A tryptophan on a loop marks this site on the target, an exonuclease domain-containing protein. A proline, a leucine, a phenylalanine and several arginines lie nearby.

Target sequence: MSLAIRHFAVIDLETGGLNGESDPIYQVAAVCGELHPNETRLANISTWSSMIRLRRPWDAISAQHIHGISRRDLLFAPSSLQVLNNLFDRIGAREIVAHNLAFDWKFLTTAAQMNDLQLPNGPHLCTLRLSRRLDPDRQRSHRLSDICKRYGIDIGRSHDALHDAVATSEILPLLLRDQRLTE

Starting 72-residue minibinder: NIFAKGITDVEFIRYLLKNASKKLGIKFPKVESDDALIRYGKEFMAENKAFSDEVFKLQDELSDIYQEQKKQ

The two are predicted to dock like this:
């Protein structure tokens, strides 16, 4: 039985594709909070999100019909360097969480390298992998919306990074509880 | 060709702001840094819809030109 308070930074990205080495990040969100022993909700939550200015403001925007982000939204957004500095300061030493974290981490690694920044060193926790471990026979969908549905969490129909980071932050304590119950 | 080698995002933004100002007969101030330029652009566009519309129109026009050049 753990008595330690755990500190989390739950992140999500909206990107211009699936290739973390070449496709841009359009938006970043972070939900920071703490989990007290045996609780099912994060406490002391702070939220933050930012658009990221395109390196080439004349580029086409991929998948706008999905995320709703336009070239206009990005033109005067903070630079990649400014956004990453803010994000990494907010993450600090917290455990780093995302739904399919390996995907997000590839994009952040590339962006950090381009800006000569070091990535935060906190432990990694992928809610997708955690959800899959609770379903060893692979009988359920592990998309974020389907997990929320199974836990009775109403996330609406938003498609932005902040909404998805909030949803991930809400399932995280429940997934951890269920992991403890199966140990 | 403004898309030739090495143009930065801030240089492109400066081009947009200067050309929109010229078209509308607005004096474009000297700014001391890239951050000051971005801050000026954001603030002035928020206060001036006609200027904002012209900046975005020019951005879209230049994007169309870029996409057409890529096809060749």
């Amino acid at each position: 039985m753990s008595l330690a308070i755990r500190h989390f930074a739950v992140i999500d990205l909206e990107t211009g594709g699936l290739n973390g080495e070449s496709d841009p990040i359009y938006q970043v969100a972070a939900v920071c909070g703490e989990l007290h022993p045996n609780e099912t909700r994060l406490a002391n939550i702070s939220t933050w999100s930012s658009m990221i200015r395109l390196r080439r403001p004349w580029d086409a925007i991929s998948a706008q019909h999905i995320h709703g982000i336009s070239r206009r939204d990005l033109l005067f957004a903070p630079s990649s360097l400014q956004v990453l500095n803010n994000l990494f300061d907010r993450i600090g030493a917290r455990e780093i969480v995302a739904h399919n974290l390996a995907f997000d981490w590839k994009f952040l690694t590339t962006a950090a390298q381009m800006n000569d920044l070091q990535l935060p060193n906190g432990p990694h926790l992928c809610t997708l992998r955690l959800s899959r471990r609770l379903d060893p026979d692979r009988q359920r969908s592990h998309r974020l919306s389907d997990i929320c549905k199974r836990y009775g969490i109403d996330i609406g129909r938003s498609h932005d990074a902040l909404h998805d980071a909030v949803a991930t932050s809400e399932i995280l304590p429940l997934l951890l509880r269920d992991q403890r119950l199966t140990e | 060709n403004i898309f030739a080698k090495g143009i930065t995002d801030v240089e492109f933004i400066r081009y947009l702001l200067k050309n929109a100002s010229k078209k509308l007969g607005i004096k474009f101030p000297k700014v001391e840094s890239d951050d000051a330029l971005i801050r000026y652009g954001k603030e002035f566009m928020a206060e001036n819809k006609a200027f904002s519309d012209e900046v975005f129109k020019l951005q879209d026009e230049l994007s169309d030109i870029y996409q057409e050049q890529k096809k060749q």

All structures and binding outcomes here are computed predictions, not measurements. Each round modifies the parent, the best design so far.

Round 1 changes binder aspartate 9 to glutamine in helix 1, where the aspartate forms a salt bridge with target Arg53 and touches Arg55 and Pro57. For this replacement, predicted binding is much lower. Glutamine hydrogen-bonds to target Arg53 and the Leu75 backbone, but a neutral amide probably cannot replace the charge pairing.

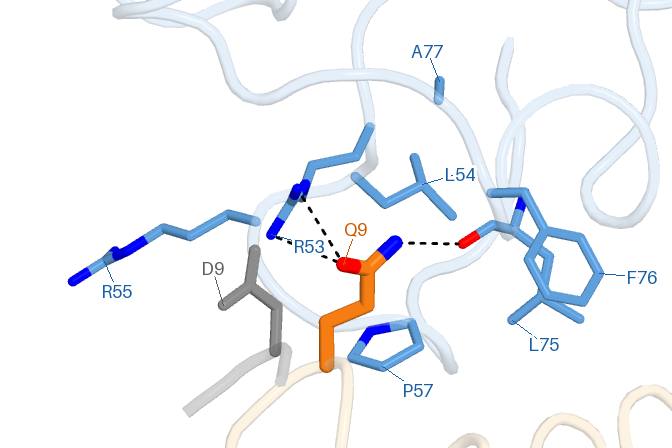
Binder aspartate 9 (old, gray) to glutamine (new, orange), with target residues in blue, including Arg53, Arg55 and Pro57. Here and below, any dashes link polar atoms that lie close in one sampled model; some don't hold up in repeat predictions, and the text doesn't count them.

Round 2 changes binder isoleucine 13 to phenylalanine, where helix 1 meets target Leu75 and Phe76. Given this replacement, the variant is expected to fall far short of the parent in binding. No reliable bound arrangement emerges; the ring may be too bulky for the space.

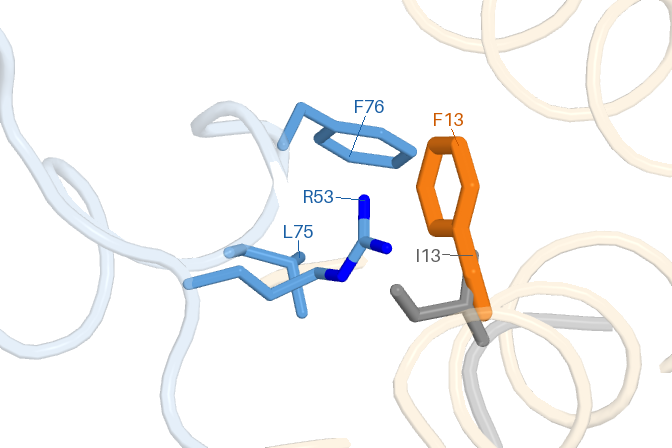
Binder isoleucine 13 to phenylalanine, overlaid on the parent's pose beside target Arg53, Leu75 and Phe76.

Round 3 changes binder phenylalanines 3 and 12 to tryptophan. The first, in a loop, touches target Trp58; the second, in helix 1, covers Pro57 and Trp58. The pair greatly weakens the modelled interaction. Binder Trp12 keeps its partners, but Trp3 disengages and Ser63 loses its hydrogen bonds to the target. Either larger ring could be disturbing the fit.

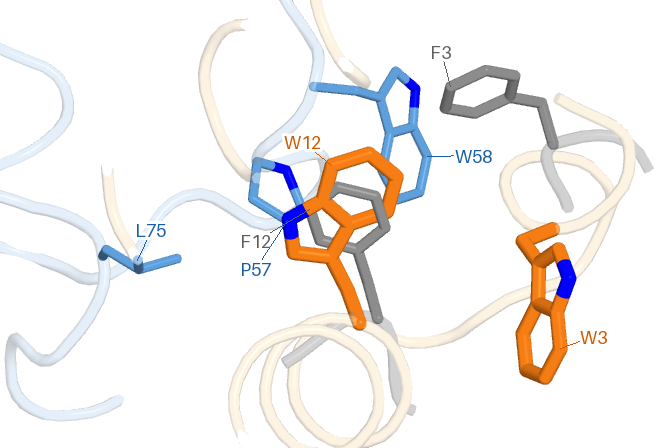
Binder phenylalanines 3 and 12 to tryptophan, with target Pro57, Trp58 and Leu75.

Round 4 changes binder phenylalanine 12 to valine and lysine 42 to methionine; the lysine, in helix 2, lies against target Phe76. Binding after these replacements is predicted to be reduced. Both positions retain their partners, while binder Tyr66 loses its hydrogen bond to target Arg56. Valine may cover the target loop less fully, although the two effects cannot be separated.

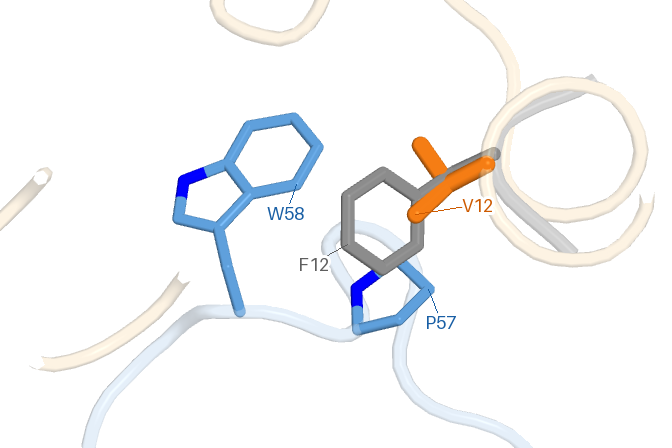
Binder phenylalanine 12 to valine, with target Pro57 and Trp58.

Round 5 changes binder phenylalanine 3, which touches target Trp58, to tyrosine. With this replacement, predicted binding weakens. The ring contact survives, but the bond from binder Tyr66 to target Arg56 disappears, suggesting that the added hydroxyl unsettles the fit around this loop.

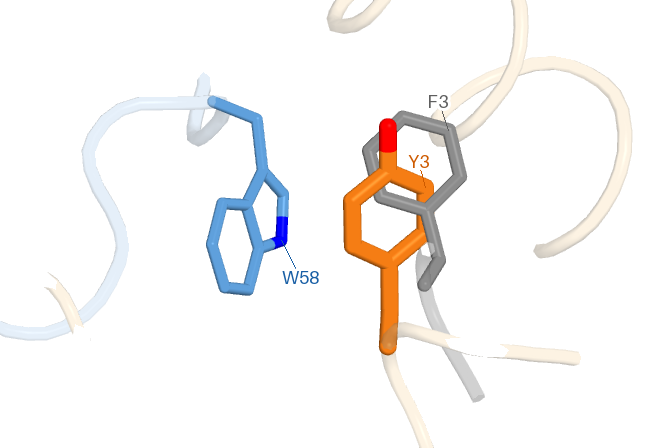
Binder phenylalanine 3 to tyrosine, beside target Trp58.

Round 6 changes binder glutamine 59 to leucine in helix 3. The glutamine hydrogen-bonds to the backbone of target Pro57 and touches Arg71 and Leu75. For this replacement, predicted binding is higher, and the variant becomes the parent. Leucine gives up the hydrogen bond but keeps both other contacts. A nonpolar side chain probably better suits target Leu75 and the hydrocarbon stretch of Arg71.

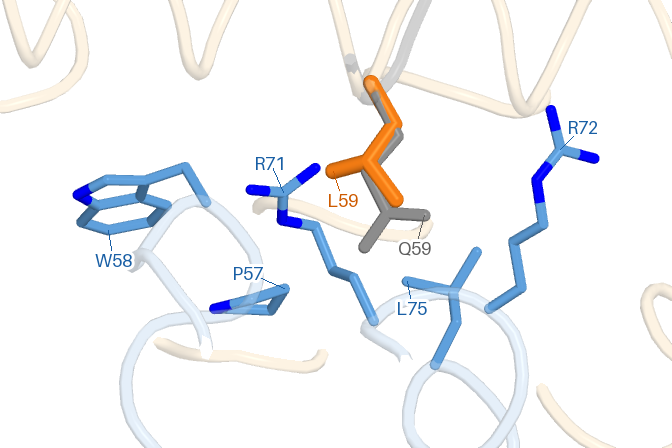
Binder glutamine 59 to leucine, with target Pro57, Arg71 and Leu75.

Round 7 changes binder isoleucine 65, a helix 3 residue without lasting target contact, to glutamate. Given this replacement, the variant is expected to roughly equal the parent in binding, and it is not kept. Glutamate also stays off the interface, which likely explains the tolerance, although binder Leu17 loses contact with target Phe76.

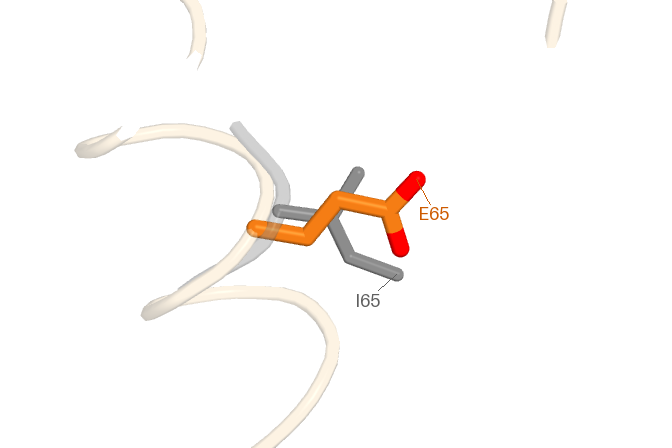
Binder isoleucine 65 to glutamate, with no target residue close enough to draw.

Round 8 changes binder glutamate 47, outside the interface in helix 2, to lysine. The charge reversal leaves the modelled interaction essentially alone, and the parent stays. Lysine finds no target partner either.

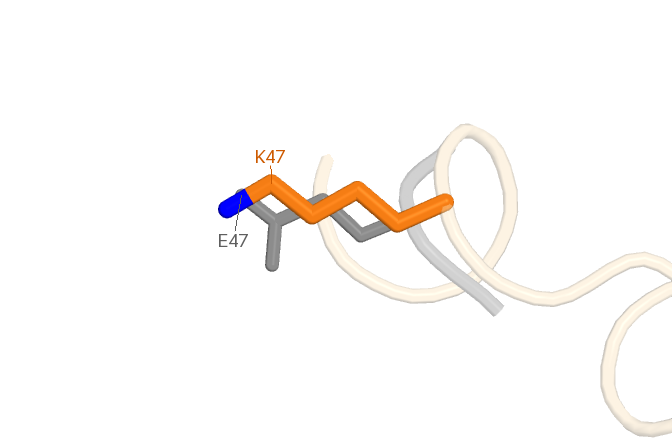
Binder glutamate 47 to lysine, with no target residue nearby.

Round 9 changes binder glycine 41, which grazes target Phe76 from helix 2, to lysine. Binding after this replacement is predicted to be sharply reduced. The variant cannot be placed reliably on the target, perhaps because this close approach leaves no room for a long, charged side chain.

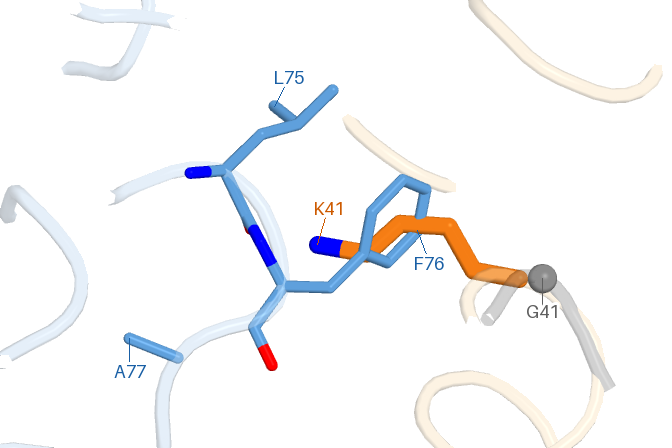
Binder glycine 41 to lysine, overlaid on the parent's pose beside target Leu75, Phe76 and Ala77.

Round 10 changes binder methionine 45 to serine and isoleucine 65 to glutamate. Only the methionine, in helix 2, touches the target, at Phe76. With this pair, predicted binding weakens greatly. Binder Ser45, Ser52 and Asp53 form polar contacts with target Arg72, but binder Lys49 brings a like charge close to it. Binder Leu16 and Leu59 also leave target Leu75, so the combination may shift the interface at the expense of nonpolar packing.

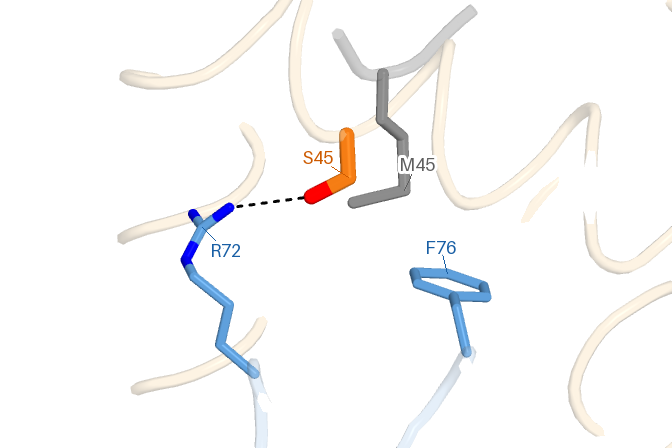
Binder methionine 45 to serine, with target Arg72 and Phe76.

Round 11 changes binder phenylalanine 12, on target Pro57 and Trp58, to tyrosine, and binder lysine 42, on target Phe76, to leucine. For this pair, predicted binding is much lower. The contacts persist and do not explain the drop, and neither replacement can be singled out.

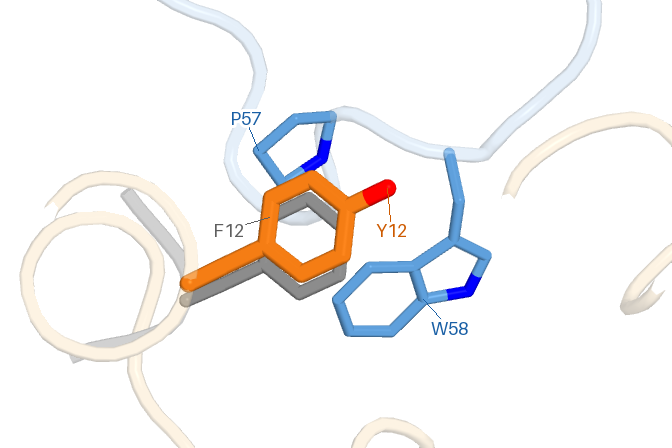
Binder phenylalanine 12 to tyrosine, with target Pro57 and Trp58.

Round 12 changes binder lysine 42, against target Phe76, to glutamine. Given this replacement, the variant is expected to bind about as well as the parent, which stays. Glutamine keeps the contact and adds a hydrogen bond to that residue's backbone, so the positive charge appears dispensable.

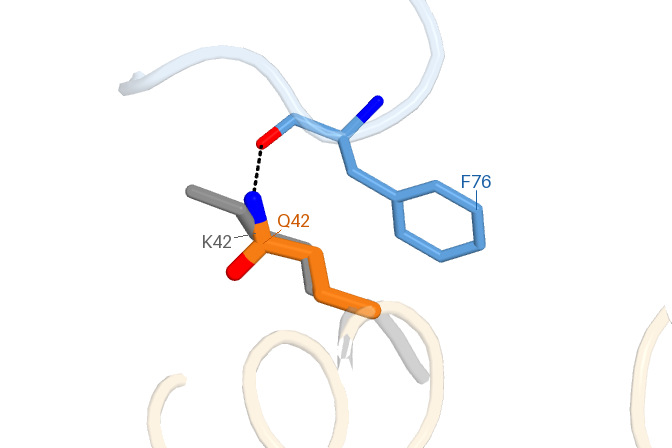
Binder lysine 42 to glutamine, beside target Phe76.

Round 13 changes binder methionine 45, which rests on target Phe76, to serine, and the noncontacting binder glutamate 47 to lysine. The pair greatly strengthens the modelled interaction, and both replacements pass into the new parent. Serine only brushes target Phe76, and lysine has no lasting partner. The lysine was neutral alone, and the serine fared poorly alongside binder Glu65, so the benefit seems to depend on the combination. The contacts do not explain why.

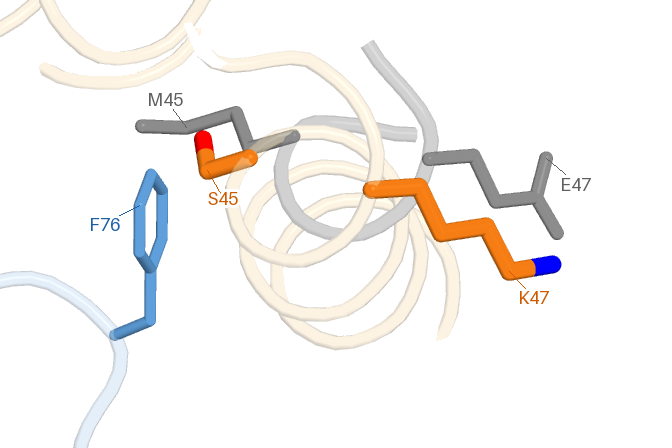
Binder methionine 45 to serine and glutamate 47 to lysine, with target Phe76.

Round 14 changes binder phenylalanine 56 to glutamine in helix 3, where the ring spans target Arg72, Leu75 and Phe76. Binding after this replacement is predicted to be greatly reduced. Glutamine scarcely reaches target Arg71 and Arg72, and binder Leu59 loses target Pro57 and Leu75. New polar contacts with target Asp59 apparently cannot make up for the lost packing.

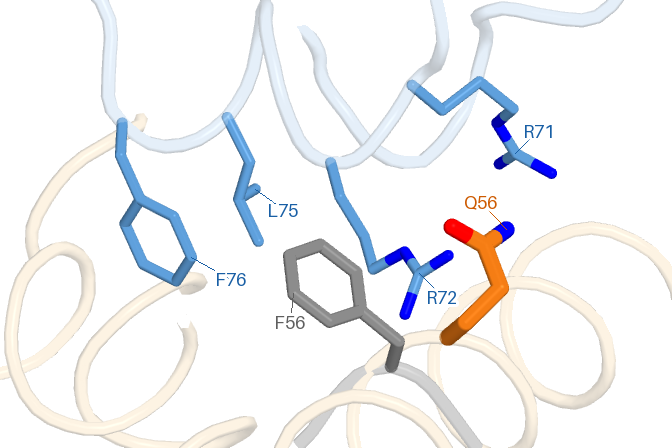
Binder phenylalanine 56 to glutamine, with target Arg71, Arg72, Leu75 and Phe76.

Round 15 changes binder leucine 17 to tryptophan in helix 1 and serine 63 to isoleucine in helix 3. The leucine touches target Phe76; the serine hydrogen-bonds to target Arg71 and the Trp58 backbone. With this pair, predicted binding weakens sharply. The new tryptophan makes no stable contact, isoleucine touches the serine's partners without hydrogen bonds, and binder Asp60 loses its salt bridge to target Arg71. Added bulk at either position may be responsible.

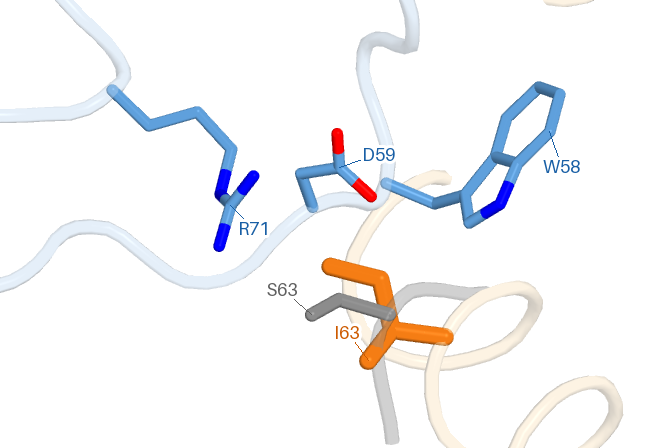
Binder serine 63 to isoleucine, with target Trp58, Asp59 and Arg71.

Round 16 changes binder glutamate 32 to serine in a loop and glutamine 69 to methionine in helix 3; neither original residue engages the target. The pair leaves the modelled interaction much as it was and is not kept, the likely reason being that both positions remain outside the interface.

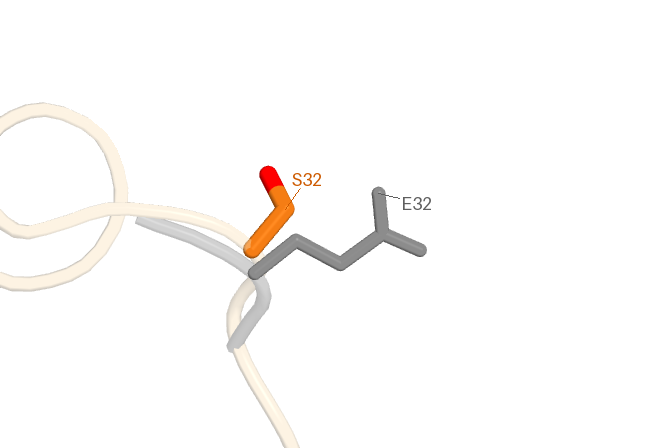
Binder glutamate 32 to serine, with no target residue nearby.

Round 17 changes binder serine 45, in glancing contact with target Phe76, to alanine. Binding after this replacement is predicted to be about unchanged, and serine stays. Alanine makes the same light contact, suggesting that the hydroxyl contributes little.

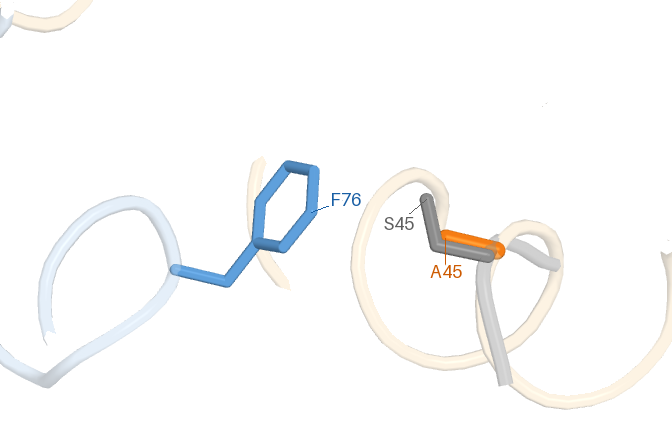
Binder serine 45 to alanine, beside target Phe76.

The best design comes from round 13 and carries three replacements: glutamine 59 to leucine, methionine 45 to serine and glutamate 47 to lysine. Its interface is modelled with confidence, and it is predicted to bind far better than the starting design.

Final sequence: NIFAKGITDVEFIRYLLKNASKKLGIKFPKVESDDALIRYGKEFSAKNKAFSDEVFKLLDELSDIYQEQKKQ

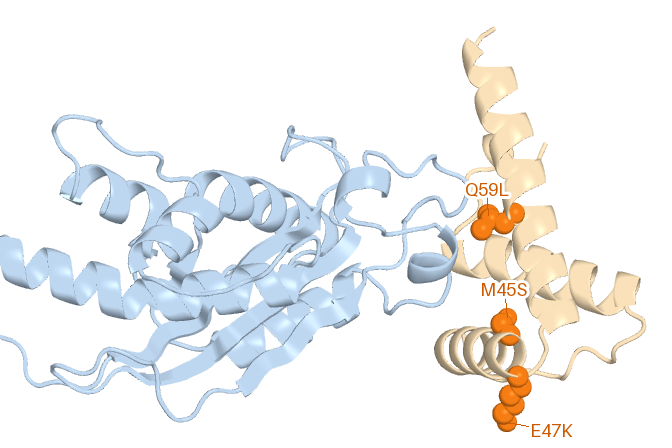
The final complex, with the target pale blue, the binder pale orange and side chains that differ from the start as orange spheres.

The predictions favor a binder that covers two nonpolar patches. Binder Phe3, Ile7, Phe12 and Tyr66 gather around target Trp58, while binder Ile13, Leu16, Leu17, Ile38 and Phe56 cover target Leu75 and Phe76. Leucine at binder position 59 links the patches and is preferred over glutamine. Polar groups meet the flanking arginines: binder Asp9 pairs with target Arg53, and binder Asp60 and the small Ser63 engage target Arg71. In binder helix 2, the predictions favor glycine at 41, lysine or glutamine at 42, and serine or alanine at 45 together with lysine at 47. They disfavor neutralizing binder position 9, enlarging positions 3, 13 or 41, and trading the ring at 56 for a polar side chain, even when new hydrogen bonds form elsewhere.